# A nanobody against a PqqD family protein

Target, a PqqD family protein from *Microvenator marinus*: MLTLKLVLSKHTVIEWFDERVVLLNAQNGRVFELNPTAALMWDKLQTNPSLAAEFLVKNGYSHDEAVGLIGEFVDHLLDAGLVEK

Starting nanobody, numbered sequentially along the chain: QVQLQESGGGLVQPGGSLRLSCAASGSTSSISETGWYRQAPGKQRELVAAITSGGSTKYADSVKGRFTISRDNAKNTVYLQMNSLKPEDTAVYYCTADLARLGLRYWGQGTQVTVSS

Predicted starting complex, target first:
């Protein structure tokens, strides 16, 4: 079961450009750009991590693969200081 | 997990040369493609050159034959050799690193290249 609880860092700036999103850590200047699929996953993670996993499963990933991809994605966000546990 | 640092920008006369470097640090094994974009004042950001982890390269038409992208895997550094520079090449140059599996692109902070007499 995906039980991650994440909070946006107070330094995180979010800008949507059509179907893409750019995440900026205003404190350290780190900039991430997410393609349309990753942007949807990001949006679902903000609502409910289980919805992100369901999205990936509906798009052909096994449940284990979906959990793994989400974990890798979250690790990048944590490392960049964009989210906190 | 990935940090990009550009260097090598500066002021150069038309016809001159510069070499830009993009050093990647952190968890670099997941990078599928590294590239250079540029943005001139009042213009859209455009792809200049890119190199895949497998070594395939691509170039914008405006720089073919003048610019060469290369990679030093031991140093996790990608280079853009810029020859026969023109005033039209003046821009901020940004290094990027794509993690295609995750749909994620890291951007560097940019380095200014100015071609002027």
């Amino acid at each position: 079961m995906l039980t991650l609880k994440l909070v946006l860092s107070k330094h995180t700036v979010i800008e949507w450009f059509d179907e893409r999103v750019v995440l900026l850590n205003a404190q350290n200047g780190r900039v991430f750009e997410l393609n349309p699929t990753a942007a949807l996953m990001w949006d679902k993670l903000q609502t409910n991590p289980s919805l992100a996993a369901e999205f990936l499963v509906k798009n052909g990933y096994s449940h284990d693969e979906a959990v793994g991809l989400i974990g890798e994605f979250v690790d990048h966000l944590l490392d960049a200081g964009l989210v906190e546990k | 997990q990935v940090q990009l640092q550009e260097s090598g920008g500066g002021l150069v006369q038309p016809g001159g040369s510069l070499r830009l470097s993009c050093a990647a640090s952190g968890s670099t094994s997941s990078i599928s493609e590294t590239g250079w974009y540029r943005q001139a004042p009042g213009k859209q950001r455009e792809l200049v050159a890119a190199i895949t982890s497998g070594g395939s390269t691509k170039y914008a038409d405006s720089v073919k034959g003048r610019f060469t992208i290369s990679r030093d895997n031991a140093k996790n550094t990608v280079y853009l050799q810029m020859n026969s520079l023109k005033p039209e090449d003046t821009a901020v140059y940004y290094c990027t690193a794509d993690l295609a599996r995750l749909g994620l692109r890291y951007w560097g902070q940019g380095t200014q290249v100015t071609v002027s007499s």

Every structure and binding outcome described here was computed, not measured.

## L102→I

The binder's L102, in CDR3, lay against E72 on a target helix. Isoleucine was predicted to worsen binding, and the starting design remained the baseline. I102 kept E72 and also reached the target's H76, so lost contact was not the explanation. Branching closer to the backbone may have suited the loop less well.

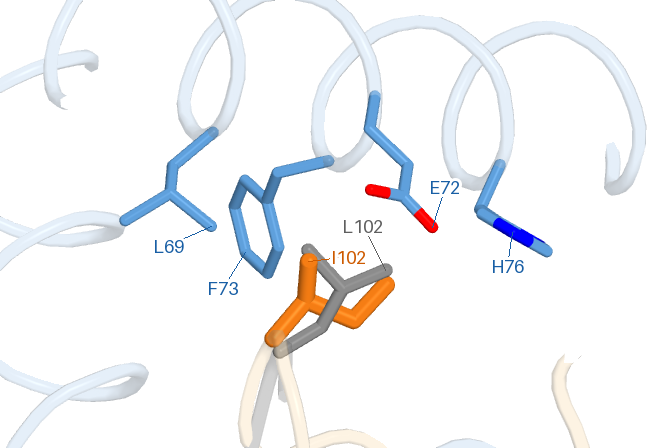
L102→I, with the old side chain gray, the new one orange, and target residues L69, E72, F73 and H76 blue. Throughout, dashed lines are the polar contacts of just the one model drawn; only those that persist from model to model count as bonds in the text.

## R101→D

R101, also in CDR3, rested on the target's L69 and formed a salt bridge with E72. The short version for aspartate was likely worse binding, and it was dropped. D101 lost the bridge and only grazed L69. A short, negative side chain was presumably a poor neighbor for a glutamate.

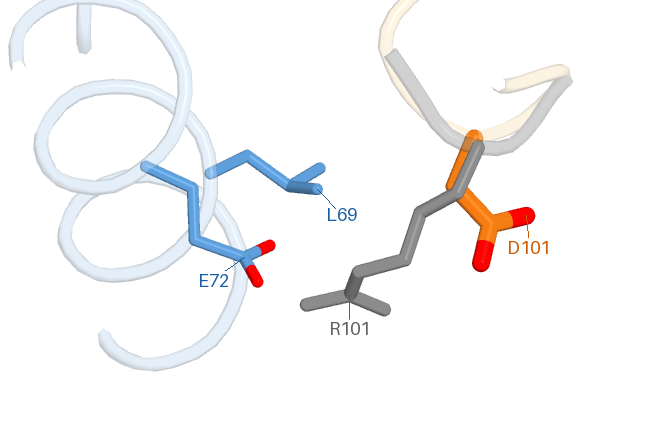
R101→D beside target residues L69 and E72.

## Y106→M

Y106 in CDR3 touched the target's F32 and H76 and hydrogen-bonded to the histidine. Following mutation to methionine, the binder was predicted to bind more strongly, and this variant became the baseline. M106 kept only F32. The contacts alone did not explain the gain, though a flexible, nonpolar chain may have fitted that ring more comfortably.

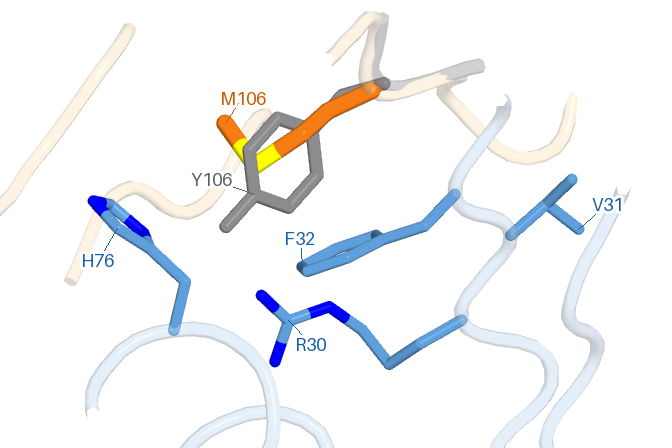
Y106→M with target residues R30, V31, F32 and H76.

## L102→Y

In the new baseline, the binder's L102 touched the target's L69 and E72. With tyrosine installed, the model indicated an inferior binder, which was set aside. Y102 added F73, H76 and a hydrogen bond to E72, while the binder's L104 gained F73. As with isoleucine, extra contact brought no benefit, suggesting that shape mattered more here than reach.

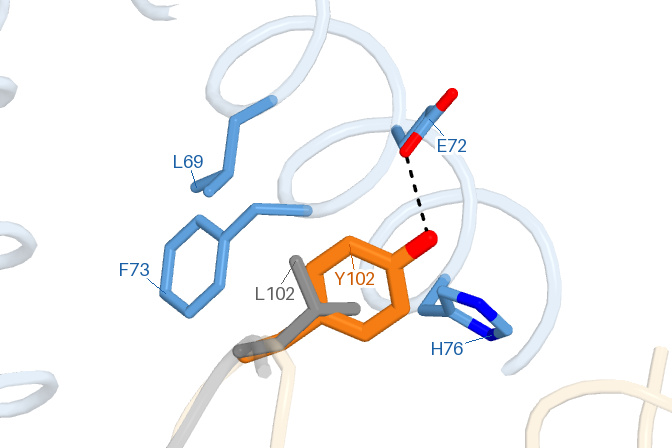
L102→Y among target residues L69, E72, F73 and H76.

## R105→Y

R105 in CDR3 made a backbone-to-backbone hydrogen bond with E33 on a target strand. With tyrosine, the binder's predicted hold loosened sharply, and the baseline stood. The backbone bond survived and the binder's L104 gained F73, leaving no evident cause among the contacts. Arginine's positive charge may have complemented E33 even without a steady salt bridge.

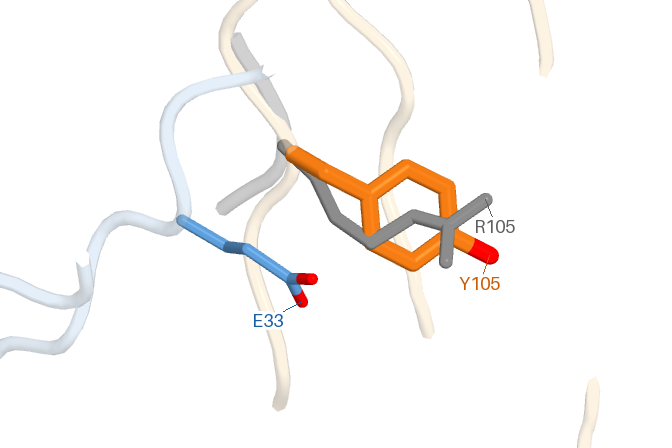
R105→Y beside target residue E33.

## L99→W and G103→L

In CDR3, L99 leaned on the target's H76, and G103 hydrogen-bonded backbone to backbone with the target's loop residue N35. The predicted outlook for the paired mutations was strongly negative, and neither was kept. The variant could not be placed reliably on the target. Both mutations added bulk, so crowding was plausible at either site.

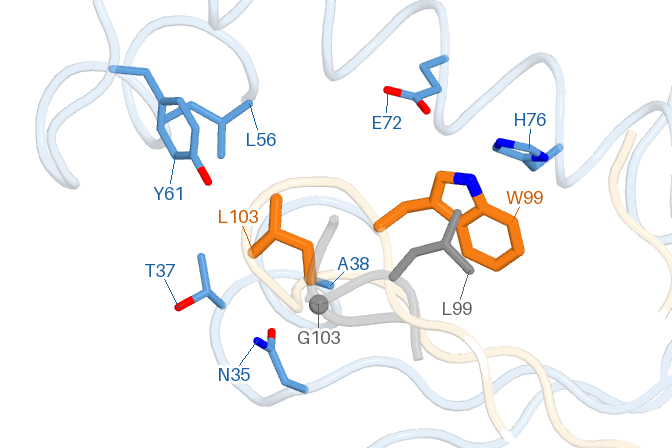
L99→W and G103→L, with target residues including N35, A38, E72 and H76.

## R101→G and L102→M

The binder's R101 bridged to the target's E72, and both it and L102 touched L69. Together, glycine and methionine were predicted to worsen binding greatly, and were discarded. G101 lost the salt bridge and scarcely reached L69, while M102 lay against E72, F73 and H76. The missing bridge recalled R101→D, but methionine's share of the loss could not be separated.

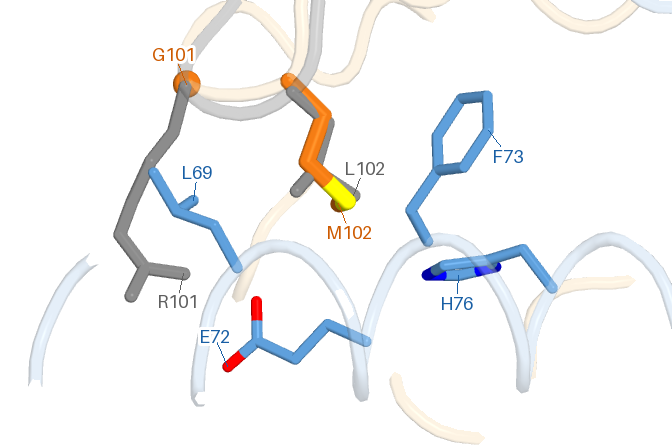
R101→G and L102→M near target residues L69, E72, F73 and H76.

## L102→Y and G103→I

The binder's L102 contacted the target's L69 and E72, and G103 bonded to the N35 backbone. The forecast for this pair was much worse binding, so the baseline stayed. I103 kept the bond and pressed against N35, A38 and L69, while Y102 left the helix for a backbone hydrogen bond to N35. Elsewhere, the binder's Q3, L99 and A100 gained contacts, but its V2 lost a backbone hydrogen bond to the target's R30. Accommodating both side chains may have distorted the loop.

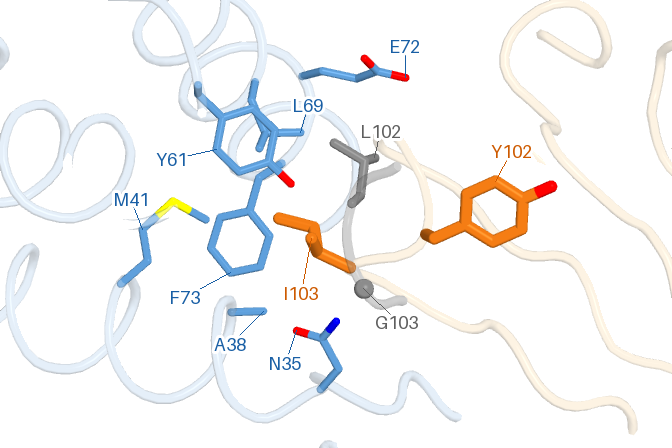
L102→Y and G103→I, with target residues including N35, A38, L69 and E72.

## L104→W

L104 in CDR3 sat against the target's F32 and H76, where strand met helix. Following mutation to tryptophan, predicted binding was far weaker, and the variant was dropped. No dependable bound arrangement emerged. The indole was probably too large for the space between those elements.

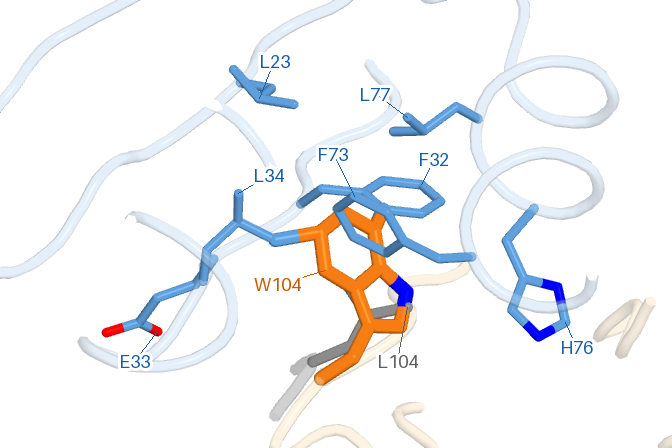
L104→W among target residues including F32, L34, F73 and H76.

## R101→W

The binder's R101 supplied both contact with the target's L69 and charge pairing with E72. With tryptophan installed, the variant was computed to be a far inferior binder and was not retained. Its position on the target was uncertain. A rigid, neutral ring presumably could not replace a flexible, positive chain.

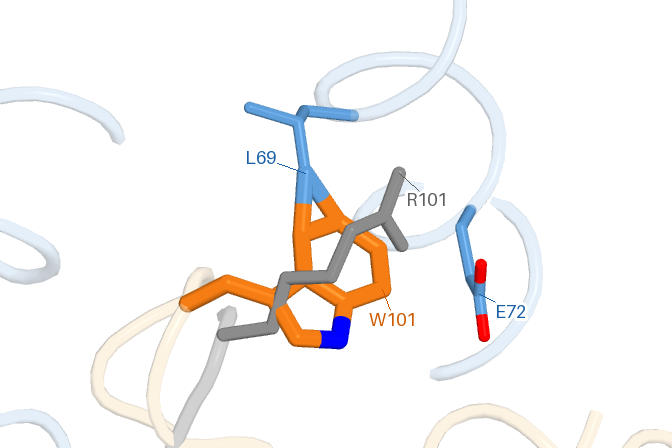
R101→W near target residues L69 and E72.

## L104→V

The binder's L104 touched the target's F32 and H76. With valine, the predicted hold was essentially unchanged, and leucine stayed in the baseline. V104 kept F32 and exchanged H76 for L34 and F73. The binder's L102 also gained F73, and its Q3 met the target's R30. This hydrophobic patch apparently accepted a smaller aliphatic residue more readily than a bulky ring.

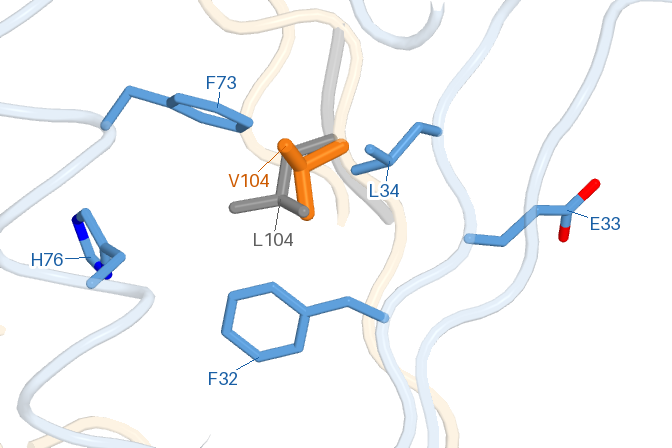
L104→V with target residues F32, E33, L34, F73 and H76.

## T28→V and L104→I

T28 in CDR1 had no steady contact with the target, whereas the binder's L104 touched F32 and H76. The computed outlook for the pair was positive, and both mutations entered the baseline. V28 still made no lasting contact. I104 nestled against the target's F32, L34 and F73, and the binder's L102 gained F73 and H76. Isoleucine may have filled valine's site more fully, but neither mutation was tried alone, so the credit could not be assigned.

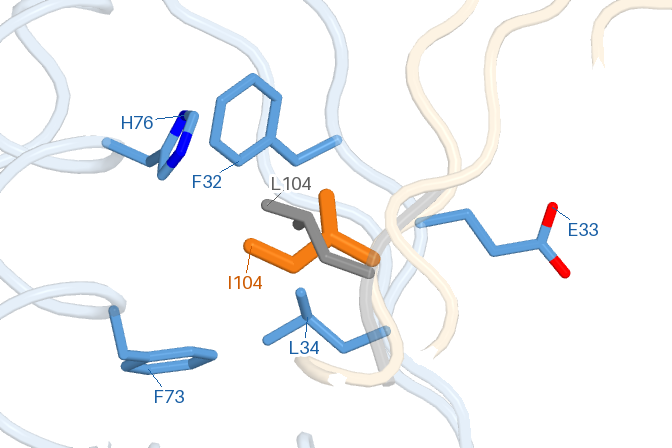
L104→I with target residues F32, E33, L34, F73 and H76.

## S30→P

The binder's S30, in CDR1, made no consistent contact with the target. Proline was predicted to improve binding and was carried forward. P30 had no steady contact either, but its neighbor S29 now hydrogen-bonded to the target's E72 and H76. Proline restricts backbone rotation, and it may have held CDR1 in a shape that presented that serine to the helix.

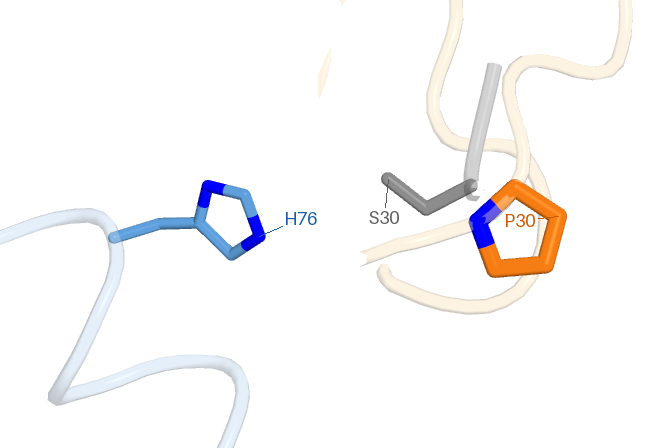
S30→P near target residue H76.

## G103→S

The binder's G103 met the target's N35 through its backbone alone. The verdict on serine was much worse predicted binding, and glycine stayed. S103 preserved the bond, added another to N35 and touched A38, so the contacts did not account for the loss. The loop may have needed a backbone conformation easily adopted only by glycine, which would also fit the leucine and isoleucine variants.

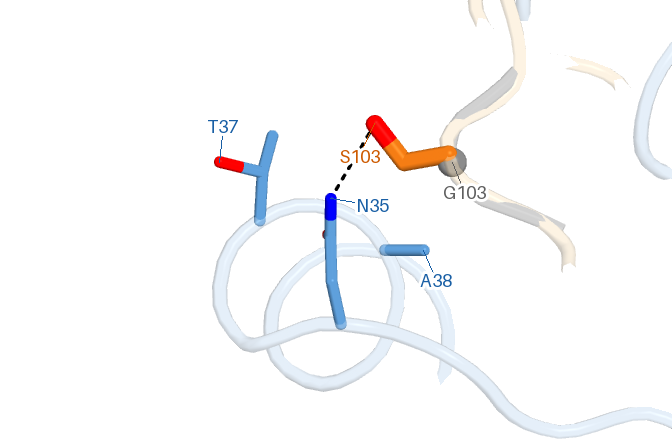
G103→S beside target residues N35, T37 and A38.

## G103→F and I104→A

The binder's G103 bonded to the target's N35, and I104 contacted F32, L34 and F73. Following both mutations, the binder was expected to bind far more weakly, and the baseline stood. The model gave no trustworthy placement. Phenylalanine may have strained or crowded the loop, and alanine may have left the hydrophobic patch underfilled, but their effects were not separable.

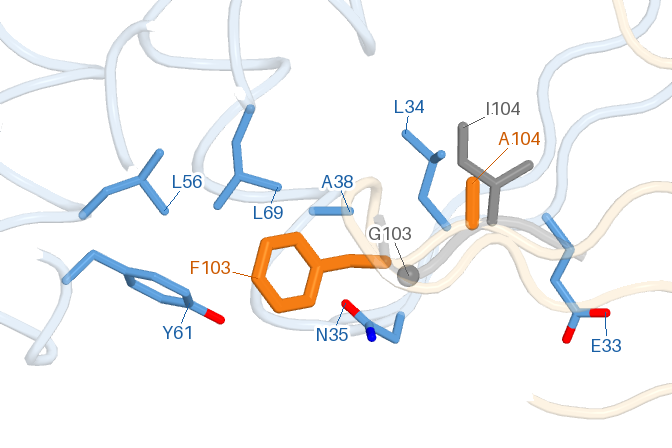
G103→F and I104→A, with target residues including L34, N35, A38 and L69.

## R101→N and L102→Y

The binder's R101 paired with the target's E72 and touched L69, while L102 lay along E72, F73 and H76. With asparagine and tyrosine installed, the prediction was a far inferior binder, and neither was adopted. N101 lost the salt bridge and only brushed L69. Y102 added L69 and a hydrogen bond to E72, and the binder's I104 gained H76, but its S29 lost the bond to E72. Tyrosine's neutral hydroxyl apparently could not make up for the lost interactions with that glutamate.

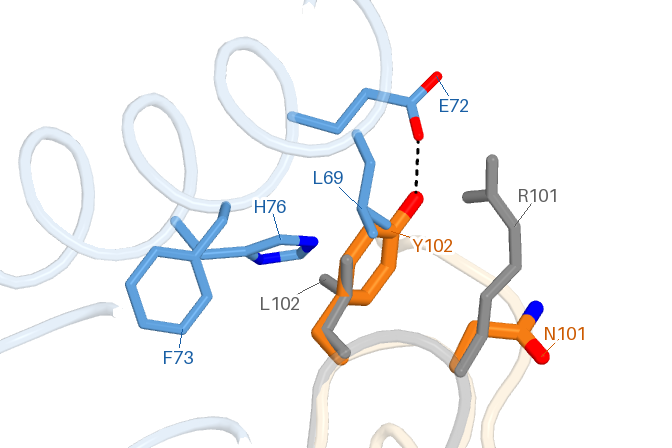
R101→N and L102→Y with target residues L69, E72, F73 and H76.

## M106→Y

The binder's M106 touched only the target's F32. With the original tyrosine restored, the modelled hold loosened, so methionine stayed. Y106 regained its contact and hydrogen bond with H76, while the binder's I104 gained H76 and R105 settled against the target's E33. The contacts again failed to explain the preference, but methionine had now been favored in two backgrounds.

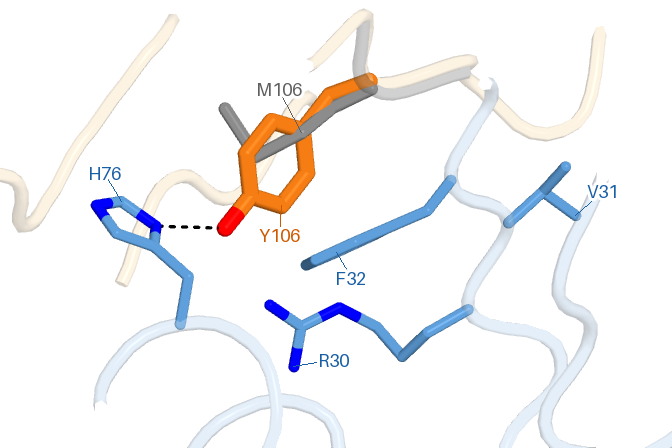
M106→Y with target residues R30, V31, F32 and H76.

## S29→R and M106→L

The binder's S29 hydrogen-bonded to the target's E72 and H76 and lay against the histidine, while M106 touched F32. The predicted outlook for this pair was strongly negative, and the baseline was kept. R29 lost the hydrogen bonds and hardly met H76. L106 retained F32, and the binder's R105 gained contact with E33. Arginine may have been too long to take serine's place, although leucine could also have contributed.

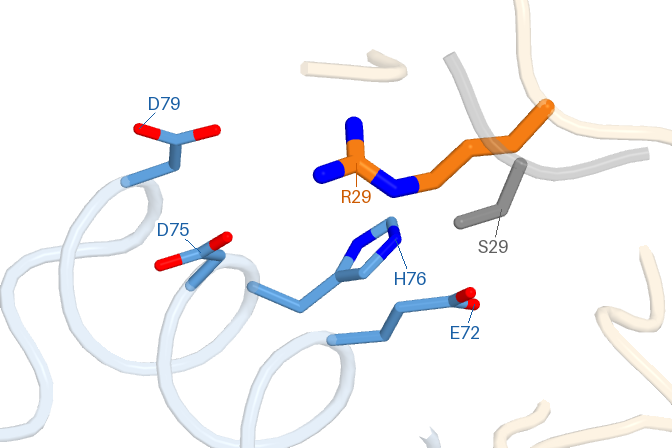
S29→R near target residues E72, D75, H76 and D79.

## The final design

The best design carried T28→V, S30→P, L104→I and Y106→M. It was predicted to bind far better than the starting nanobody, with a confidently modelled interface.

Final sequence: QVQLQESGGGLVQPGGSLRLSCAASGSVSPISETGWYRQAPGKQRELVAAITSGGSTKYADSVKGRFTISRDNAKNTVYLQMNSLKPEDTAVYYCTADLARLGIRMWGQGTQVTVSS

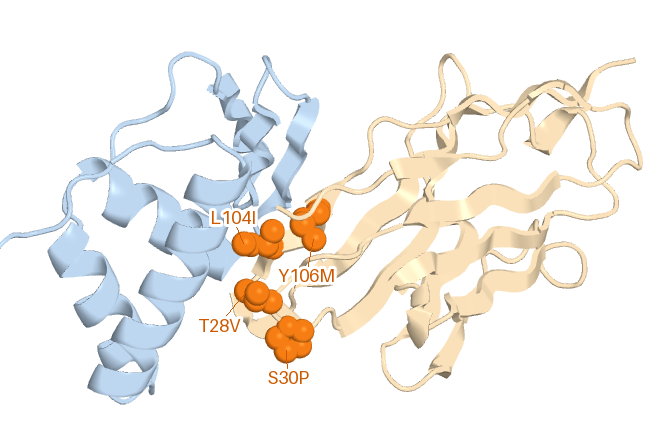
The final complex, with the target pale blue, the binder pale orange and the side chains that differ from the start as orange spheres.

## What the predictions favored at this target

The modelled interface spanned a target strand and a neighboring helix. The binder's W107, R105 and G103 made backbone hydrogen bonds with the target's V31, E33 and N35, respectively, and W107 also lay against V31 and bonded to E33. The binder's first three residues met the target's R30 and D79, and L99 touched H76, though none of these binder positions, nor W107, was varied alone.

For the target's hydrophobic F32, L34 and F73, the predictions favored a medium-sized aliphatic residue at binder position 104, with isoleucine in the best design. They preferred methionine to tyrosine at 106, against F32, and leucine at 102, along the helix. They also favored arginine at 101 to pair with E72, arginine at 105 near E33, and glycine at 103. In CDR1, they favored proline at 30, apparently to position a small polar residue, S29, toward E72 and H76.

The changes to avoid were a side chain at 103, tryptophan at 104, and loss of the positive charge at 101 or 105. Additional contacts were an unreliable guide, since several variants gained hydrogen bonds and were still predicted to bind less well.